# Shaping a Minibinder Against an FHA Domain-Containing Protein

The target was an FHA domain-containing protein from the Terrabacteria group, and the sequence used may represent just one of its domains. The binding site consisted mostly of loops, in which hydrophobic side chains lay among acidic ones.

Target sequence: MAVRHGAPTGEEVPLLGQRLVVGRFDPETGPVDVDLSASADAAHISRQHGELSREADGRWVVRDLGSTNGVFVKAGADPAFGPRITAPRPLSNGDEVAFGNARFIFKTE

Starting minibinder, 83 residues: SRPFLILRQERVRDERGRPRYRMVVEEVDGDGRVREVSDNVYENLEDLLREIVRLFKDRFLVLGGASDEEKAEMARAWRRMRQ

A model of the two together, with the target as the first chain:
Amino acid sequence: MAVRHGAPTGEEVPLLGQRLVVGRFDPETGPVDVDLSASADAAHISRQHGELSREADGRWVVRDLGSTNGVFVKAGADPAFGPRITAPRPLSNGDEVAFGNARFIFKTE
Amino acid sequence: SRPFLILRQERVRDERGRPRYRMVVEEVDGDGRVREVSDNVYENLEDLLREIVRLFKDRFLVLGGASDEEKAEMARAWRRMRQ
Repeated sequence: MAVRHGAPTGEEVPLLGQRLVVGRFDPETGPVDVDLSASADAAHISRQHGELSREADGRWVVRDLGSTNGVFVKAGADPAFGPRITAPRPLSNGDEVAFGNARFIFKTE
Repeated sequence: SRPFLILRQERVRDERGRPRYRMVVEEVDGDGRVREVSDNVYENLEDLLREIVRLFKDRFLVLGGASDEEKAEMARAWRRMRQ
């Protein structure tokens, strides 16, 4: 029951599975579950940048995997992104998630 | 919306019971329409991983259908290929 919406490209990228690494391909580390190499912002995306996972209670959580440029969340109605997350962050419908400068809207519908 | 690829994986067995690796590739266009691009069976994870690498160059990729254990197996295979 997870849905994801892509930005800045306006892409919607489905969340298929329970634990998804977001990043970009690199010959050293290999492919990731959601590969953003084709993004205009790929230069700011770490190879293993973040993780989206579904917890036992069914809620999705985003984590920073030690990225260079950080993971950020903007709650749905807020005008701006909060600070770089330092702990797992639960996501609600309408939240926006950024992996560096690559932005996605989290949707459950 | 920009087209992307969904790569769905499945562990299967051939007619002799040997483990094989199926991968179905689907393209989702900007209107959300889904078209199957390929459905192939690979003898080993290394061949499957080579195909994944070939596919990522031009599209967003989403890997689906793999359990955490299967993803760990793929990571180990990738490390072997790198050596």

All structures and binding outcomes here were computed, and none was measured. Each design was made from the working design, the best one up to that point, and compared with it. Target residues are always labelled as such, and all others belong to the binder.

In the starting model, L61 and L63 of strand 4 formed backbone hydrogen bonds with target D35 and D33. Helix 1 rested against target F25 and P31, while F4 and I6 met target P14. From helix 2, W78 lay on the target loop between F25 and P31, and D68 and K71 formed salt bridges with target R19 and D33, respectively.

## Helix 1 and the neighbouring strand

Predicted binding after S1H/I52V/V53I was weaker. S1 had only grazed target G10 and E11, whereas I52 and V53 in helix 1 had packed against target P31 and F25. The helix replacements removed a carbon at one position and added one at the next, which may have upset that fit. The design could not be placed reliably on the target, however, and no single replacement could be blamed.

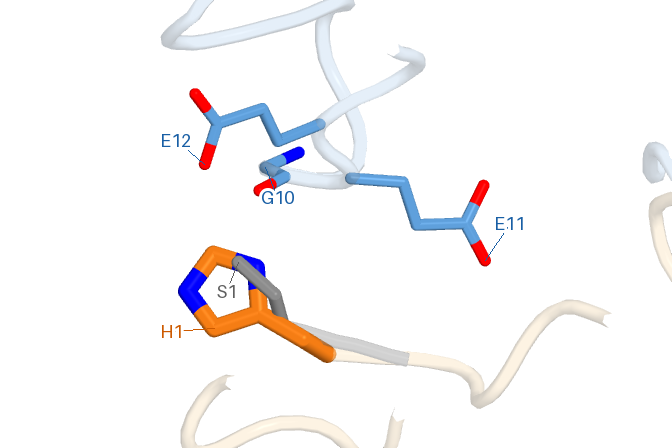
S1H near target G10, E11 and E12, with the old side chain in gray, the new one in orange and target residues in blue. Dashes in these pictures mark polar contacts in a single prediction; the description keeps to bonds found in a majority of the models.

When the binder took on F56L, its modelled engagement with the target was enhanced. Phenylalanine at this helix 1 position had touched target F25 and S37, and leucine kept only the F25 contact. Nearby, F60 traded target S39 for the hydrophobic target V13, so a smaller residue at 56 may have let its neighbours settle more favorably. F56L entered the working design.

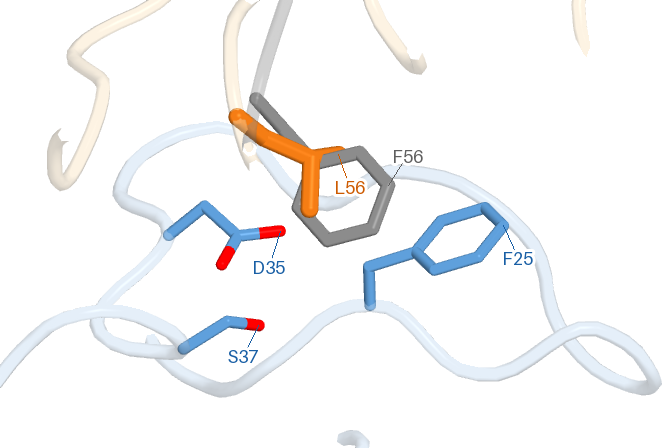
F56L beside target F25, D35 and S37.

Within the binder, L61F decreased the predicted affinity. This strand 4 residue kept its backbone hydrogen bond with target D35, and the new ring added packing against the same aspartate. These contacts did not explain the decline. The working design kept leucine.

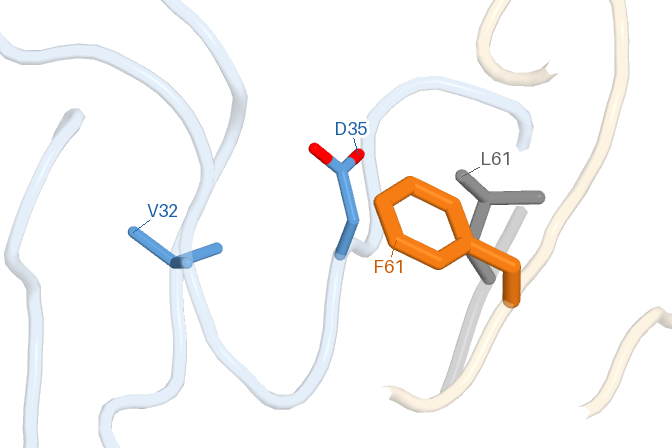
L61F with target V32 and D35.

## The loops bearing residues 4 and 60

Computed affinity following F4Y/E43R/F60G turned out about the same. Y4 formed a hydrogen bond to the backbone of target E12 and still packed on target E12 and P14, but no longer on target V13. Glycine at 60 gave up the ring's packing against target V13, D35 and L36, and position 43 had no stable target contact in either form. Gains and losses may have cancelled, and the replacements were not kept.

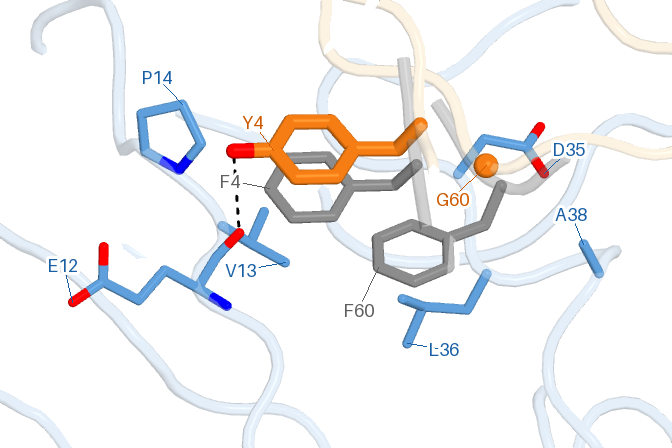
F4Y and F60G among target E12, V13, P14, D35, L36 and A38.

For V53G/L56I/F60Y, the predicted binding outlook was strongly negative. V53 and L56 had both packed against target F25, and F60 against target V13, D35 and L36. Glycine removes a side chain and loosens a helix, while β-branched isoleucine suits a helix less well than leucine. Either could have contributed, as could the added hydroxyl at 60, but there was no dependable model of the complex to examine.

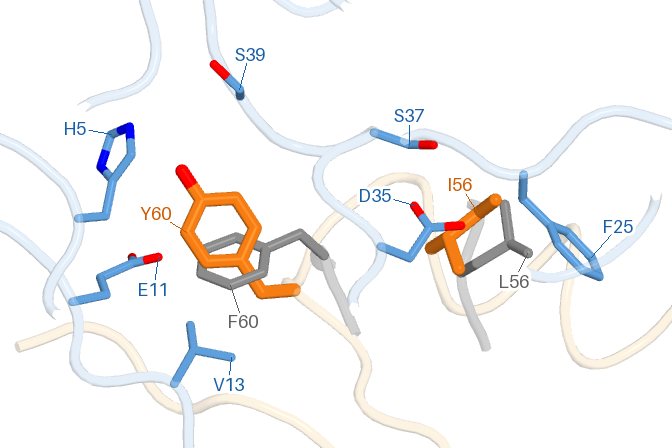
F60Y and L56I with target residues including V13, F25, D35 and S37.

The F4M/F60P/L61F design had greatly increased predicted affinity relative to the working design. Where F4 had lain on target E12, V13 and P14, the flexible methionine reached target R4, V13, L36 and F104 and made a backbone hydrogen bond to target E11. P60 packed on target L36 and A38, and F61 both hydrogen-bonded to and packed on target D35. V62 also gained target L16 and V34, although some contacts were lost, including that of V53 with target F25.

Methionine may have fitted a hydrophobic patch that the rigid ring could not reach, while proline may have stiffened the approach to strand 4. Neither was tested alone. Since L61F by itself had been unfavorable, it was either outweighed or better suited to its new surroundings. All three replacements were carried forward.

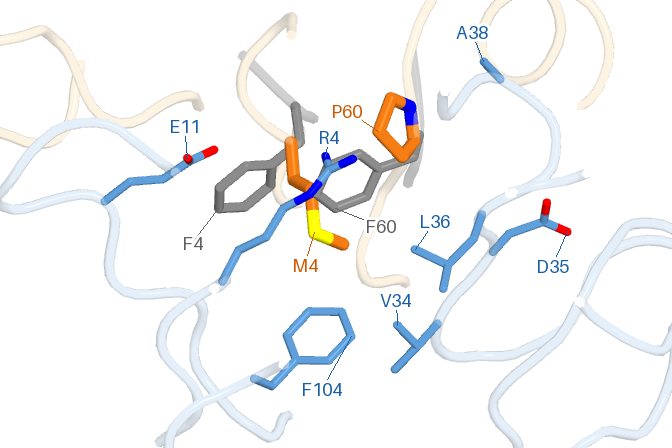
F4M and F60P with target R4, E11, V34, D35, L36, A38 and F104.

## Strand 4 and the packing around it

Binding after L63F was predicted to be much weaker. L63 had held target D33 through both a backbone hydrogen bond and packing, and with phenylalanine no convincing bound arrangement emerged. The larger ring may have kept the two backbones from approaching closely enough to pair.

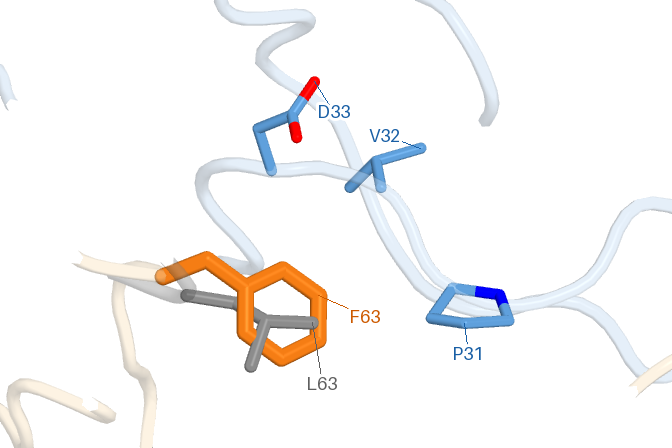
L63F next to target P31, V32 and D33.

When the binder took on I6A/I52M/L56F, its expected engagement was severely impaired. I6 in strand 1 had packed on target P14, and I52 and L56 in helix 1 on target P31 and F25. The design trimmed one hydrophobic contact while reshaping two others, restoring a ring that had already fared worse than leucine at 56. Its position on the target was uncertain, and the three effects could not be separated.

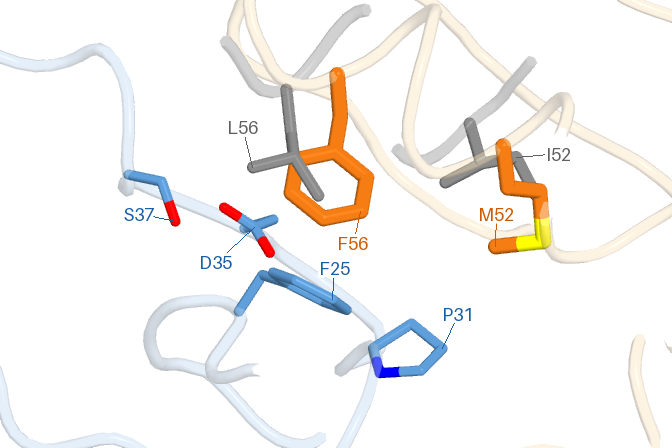
L56F and I52M with target F25, P31, D35 and S37.

In strand 4, G64A sharply decreased the modelled affinity. Alanine packed on target L16, which glycine had only brushed, and further contacts appeared with target P27 and P31. However, R8 lost target L16, and M4 lost both its hydrogen bond to target E11 and its packing on target F104. The added methyl group may have shifted the binder, gaining contacts in one region at the expense of more useful ones in another.

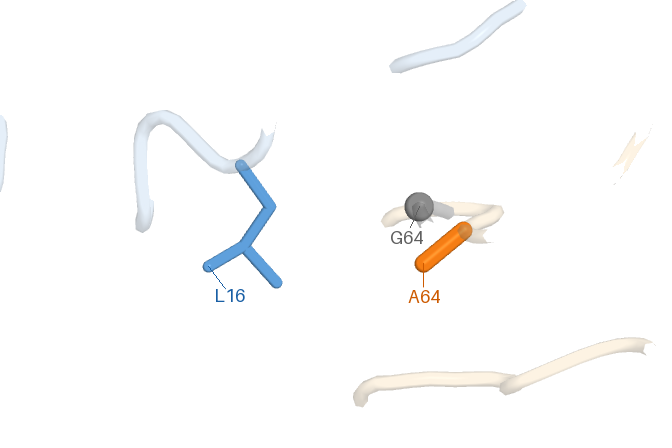
G64A beside target L16.

The computed outlook for L63P was strongly negative. Leucine had paired its backbone with target D33, whereas the proline design had no well-defined placement. Proline lacks an amide hydrogen and fits poorly within a β-strand, so disrupted strand pairing was a plausible cause.

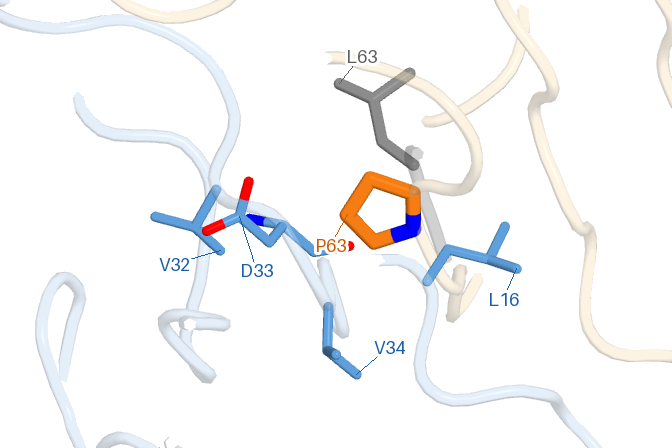
L63P laid onto the earlier design's pose, with target L16, V32, D33 and V34.

The L56I/F61D/R79A design had far lower predicted affinity than the working design. L56 had packed on target F25 and F61 on target D35, while R79 in helix 2 had scarcely reached target E28. Aspartate at 61 would put a negative charge beside target D35, making repulsion a reasonable suspect. With three replacements and no trustworthy complex, that explanation remained tentative.

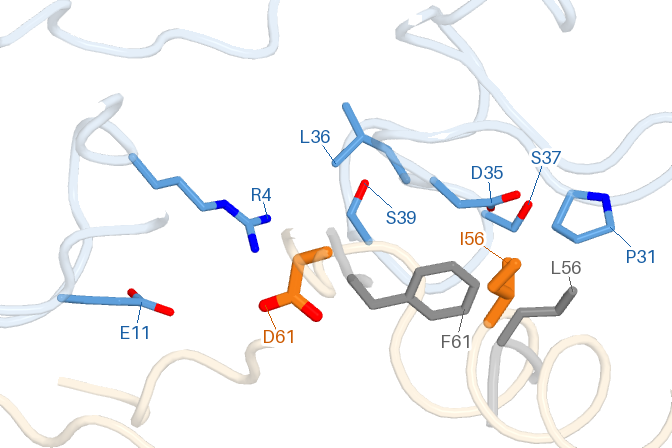
L56I and F61D laid onto the earlier design's pose, near target P31, D35, L36 and S37.

## The helices and the rim of the site

Predicted binding after L56S was stronger. Serine gave up leucine's packing on target F25 and only skimmed that residue and target D35, S37 and A38. Meanwhile, V53 regained its contact with target F25. As with F56L, less bulk at 56 may have helped the surrounding residues to seat, and a small polar side chain seemed compatible with the nearby target aspartate and serine. L56S joined the working design.

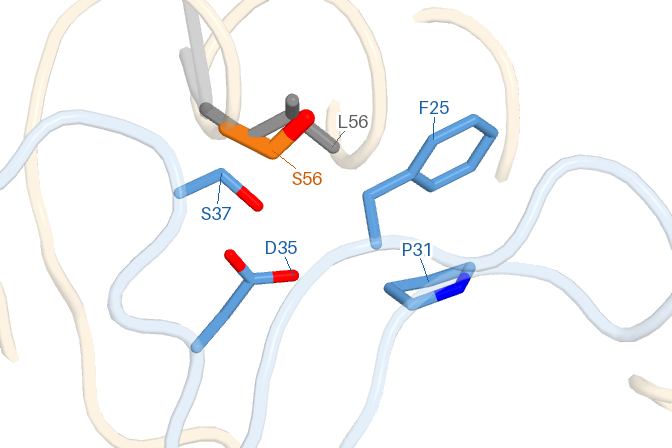
L56S with target F25, P31, D35 and S37.

When the binder took on R8K, its modelled engagement was essentially preserved. Lysine kept the positive charge on strand 1 but made only a glancing contact with target L16, against which arginine had packed. Elsewhere, R2 gained a backbone hydrogen bond to target R4. The exchange appeared to matter little, and R8 stayed.

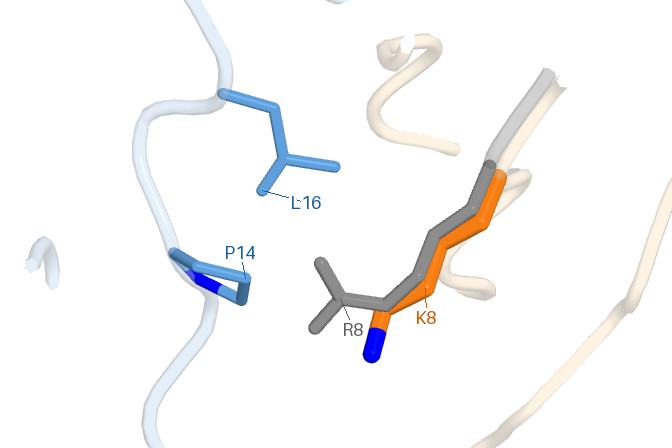
R8K near target P14 and L16.

The I52A/P60K/R82F replacements greatly decreased the expected affinity. They altered three contacts at once: I52 with target P31, P60 with target L36 and A38, and R82 with target E28. Lost hydrophobic bulk, a looser loop and removal of a positive charge near a glutamate were all possible costs. The new contacts could not be modelled with confidence.

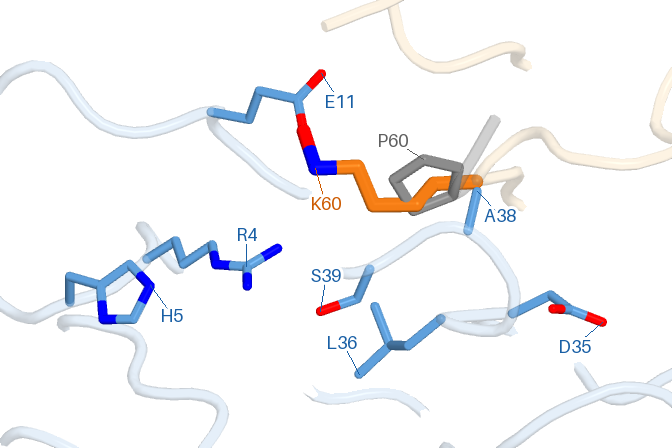
P60K with target residues including D35, L36, A38 and S39.

Predicted affinity following R2Q turned out about the same. Arginine in this N-terminal loop had made no persistent target contact, while glutamine formed a backbone hydrogen bond to target R4. The same bond had appeared with R8K, also without benefit, suggesting that it was worth little. The working design retained R2.

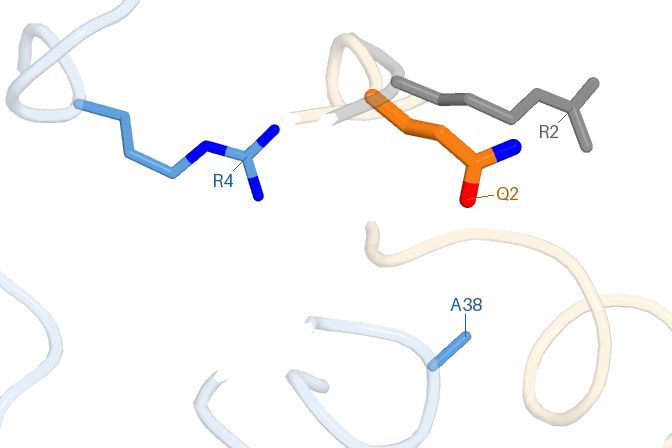
R2Q with target R4 and A38.

For D58G/L63V/R82P, the modelled binding outlook was negative. V63 preserved the hydrogen bond and packing with target D33, and position 58 remained at the fringe of target A38. P82 lost arginine's contact with target E28, while W78 lost target T29 and I52 lost target P31. Glycine in helix 1 and proline in helix 2 may have loosened their hold on this target loop, although a cost from valine could not be excluded.

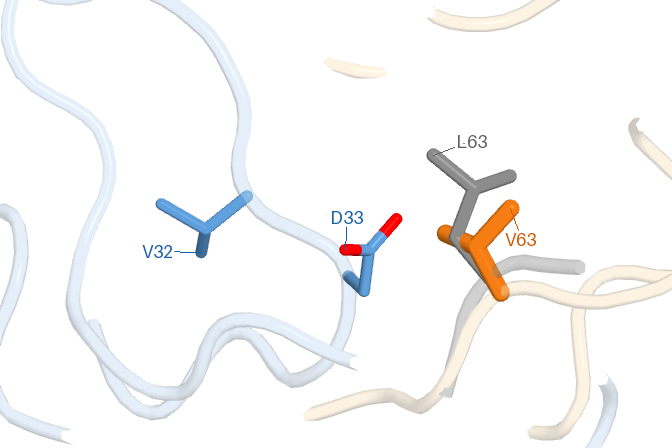
L63V beside target V32 and D33.

The S56P design had much lower computed affinity than the working design. Serine's light contacts disappeared, and despite some new packing elsewhere, M4 lost target F104, R8 lost target L16 and P60 lost target L36. Proline probably distorted helix 1 and displaced the binder, suggesting that a small residue at 56 helped only if it left the backbone intact.

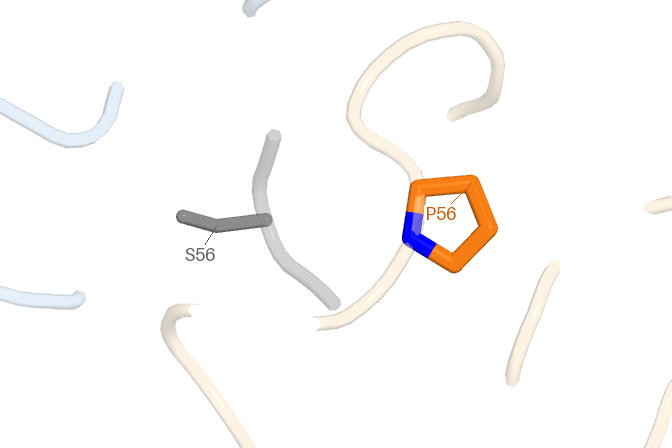
S56P, with the old binder laid onto the new pose and no target residue close enough to be drawn.

## What the target wants from a binder

The best design overall was the one obtained with L56S. It differed from the start by F4M/F56S/F60P/L61F, had a confidently modelled interface and was predicted to bind far better.

Final sequence: SRPMLILRQERVRDERGRPRYRMVVEEVDGDGRVREVSDNVYENLEDLLREIVRLSKDRPFVLGGASDEEKAEMARAWRRMRQ

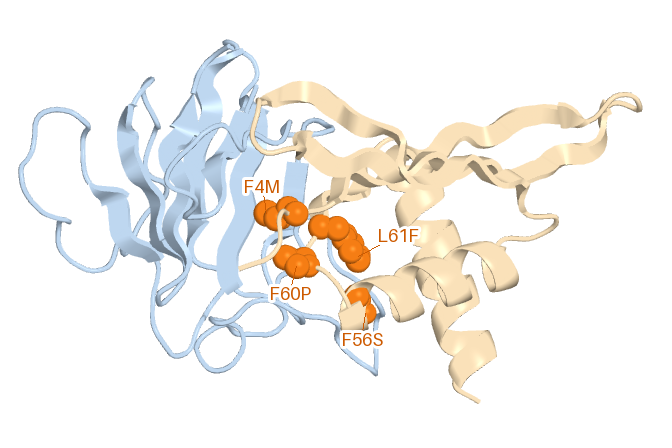
The whole final complex, with the target in pale blue, the binder in pale orange and side chains that differ from the start as orange spheres.

The predictions favored a binder built around strand 4, with positions 61 and 63 pairing their backbones with target D35 and D33, and V62 packing on target V13, L16 and V34. Leucine was preferred at 63 and glycine at 64. Beside this strand, they favored a flexible hydrophobic methionine at 4, reaching target V13 and F104, together with proline at 60 against target L36 and A38. Phenylalanine at 61 was supported only as part of that combination.

On the helical side, the best model covered target P31 and F25 with the aliphatic L49, I52 and V53, leaving a small serine at 56. W78 and R82 lay along the same target loop, and K71 formed a salt bridge with target D33, although none of these three was tested alone. The conservative or polar replacements at 8 and 2 made little difference.

The predictions argued against a ring at 63, even a methyl group at 64, bulk at 56 and proline at 56 or 63. Less certainly, they disfavored glycine in helix 1 and a negative charge at 61. An added contact was not enough by itself, since several designs gained one with no rise in predicted affinity.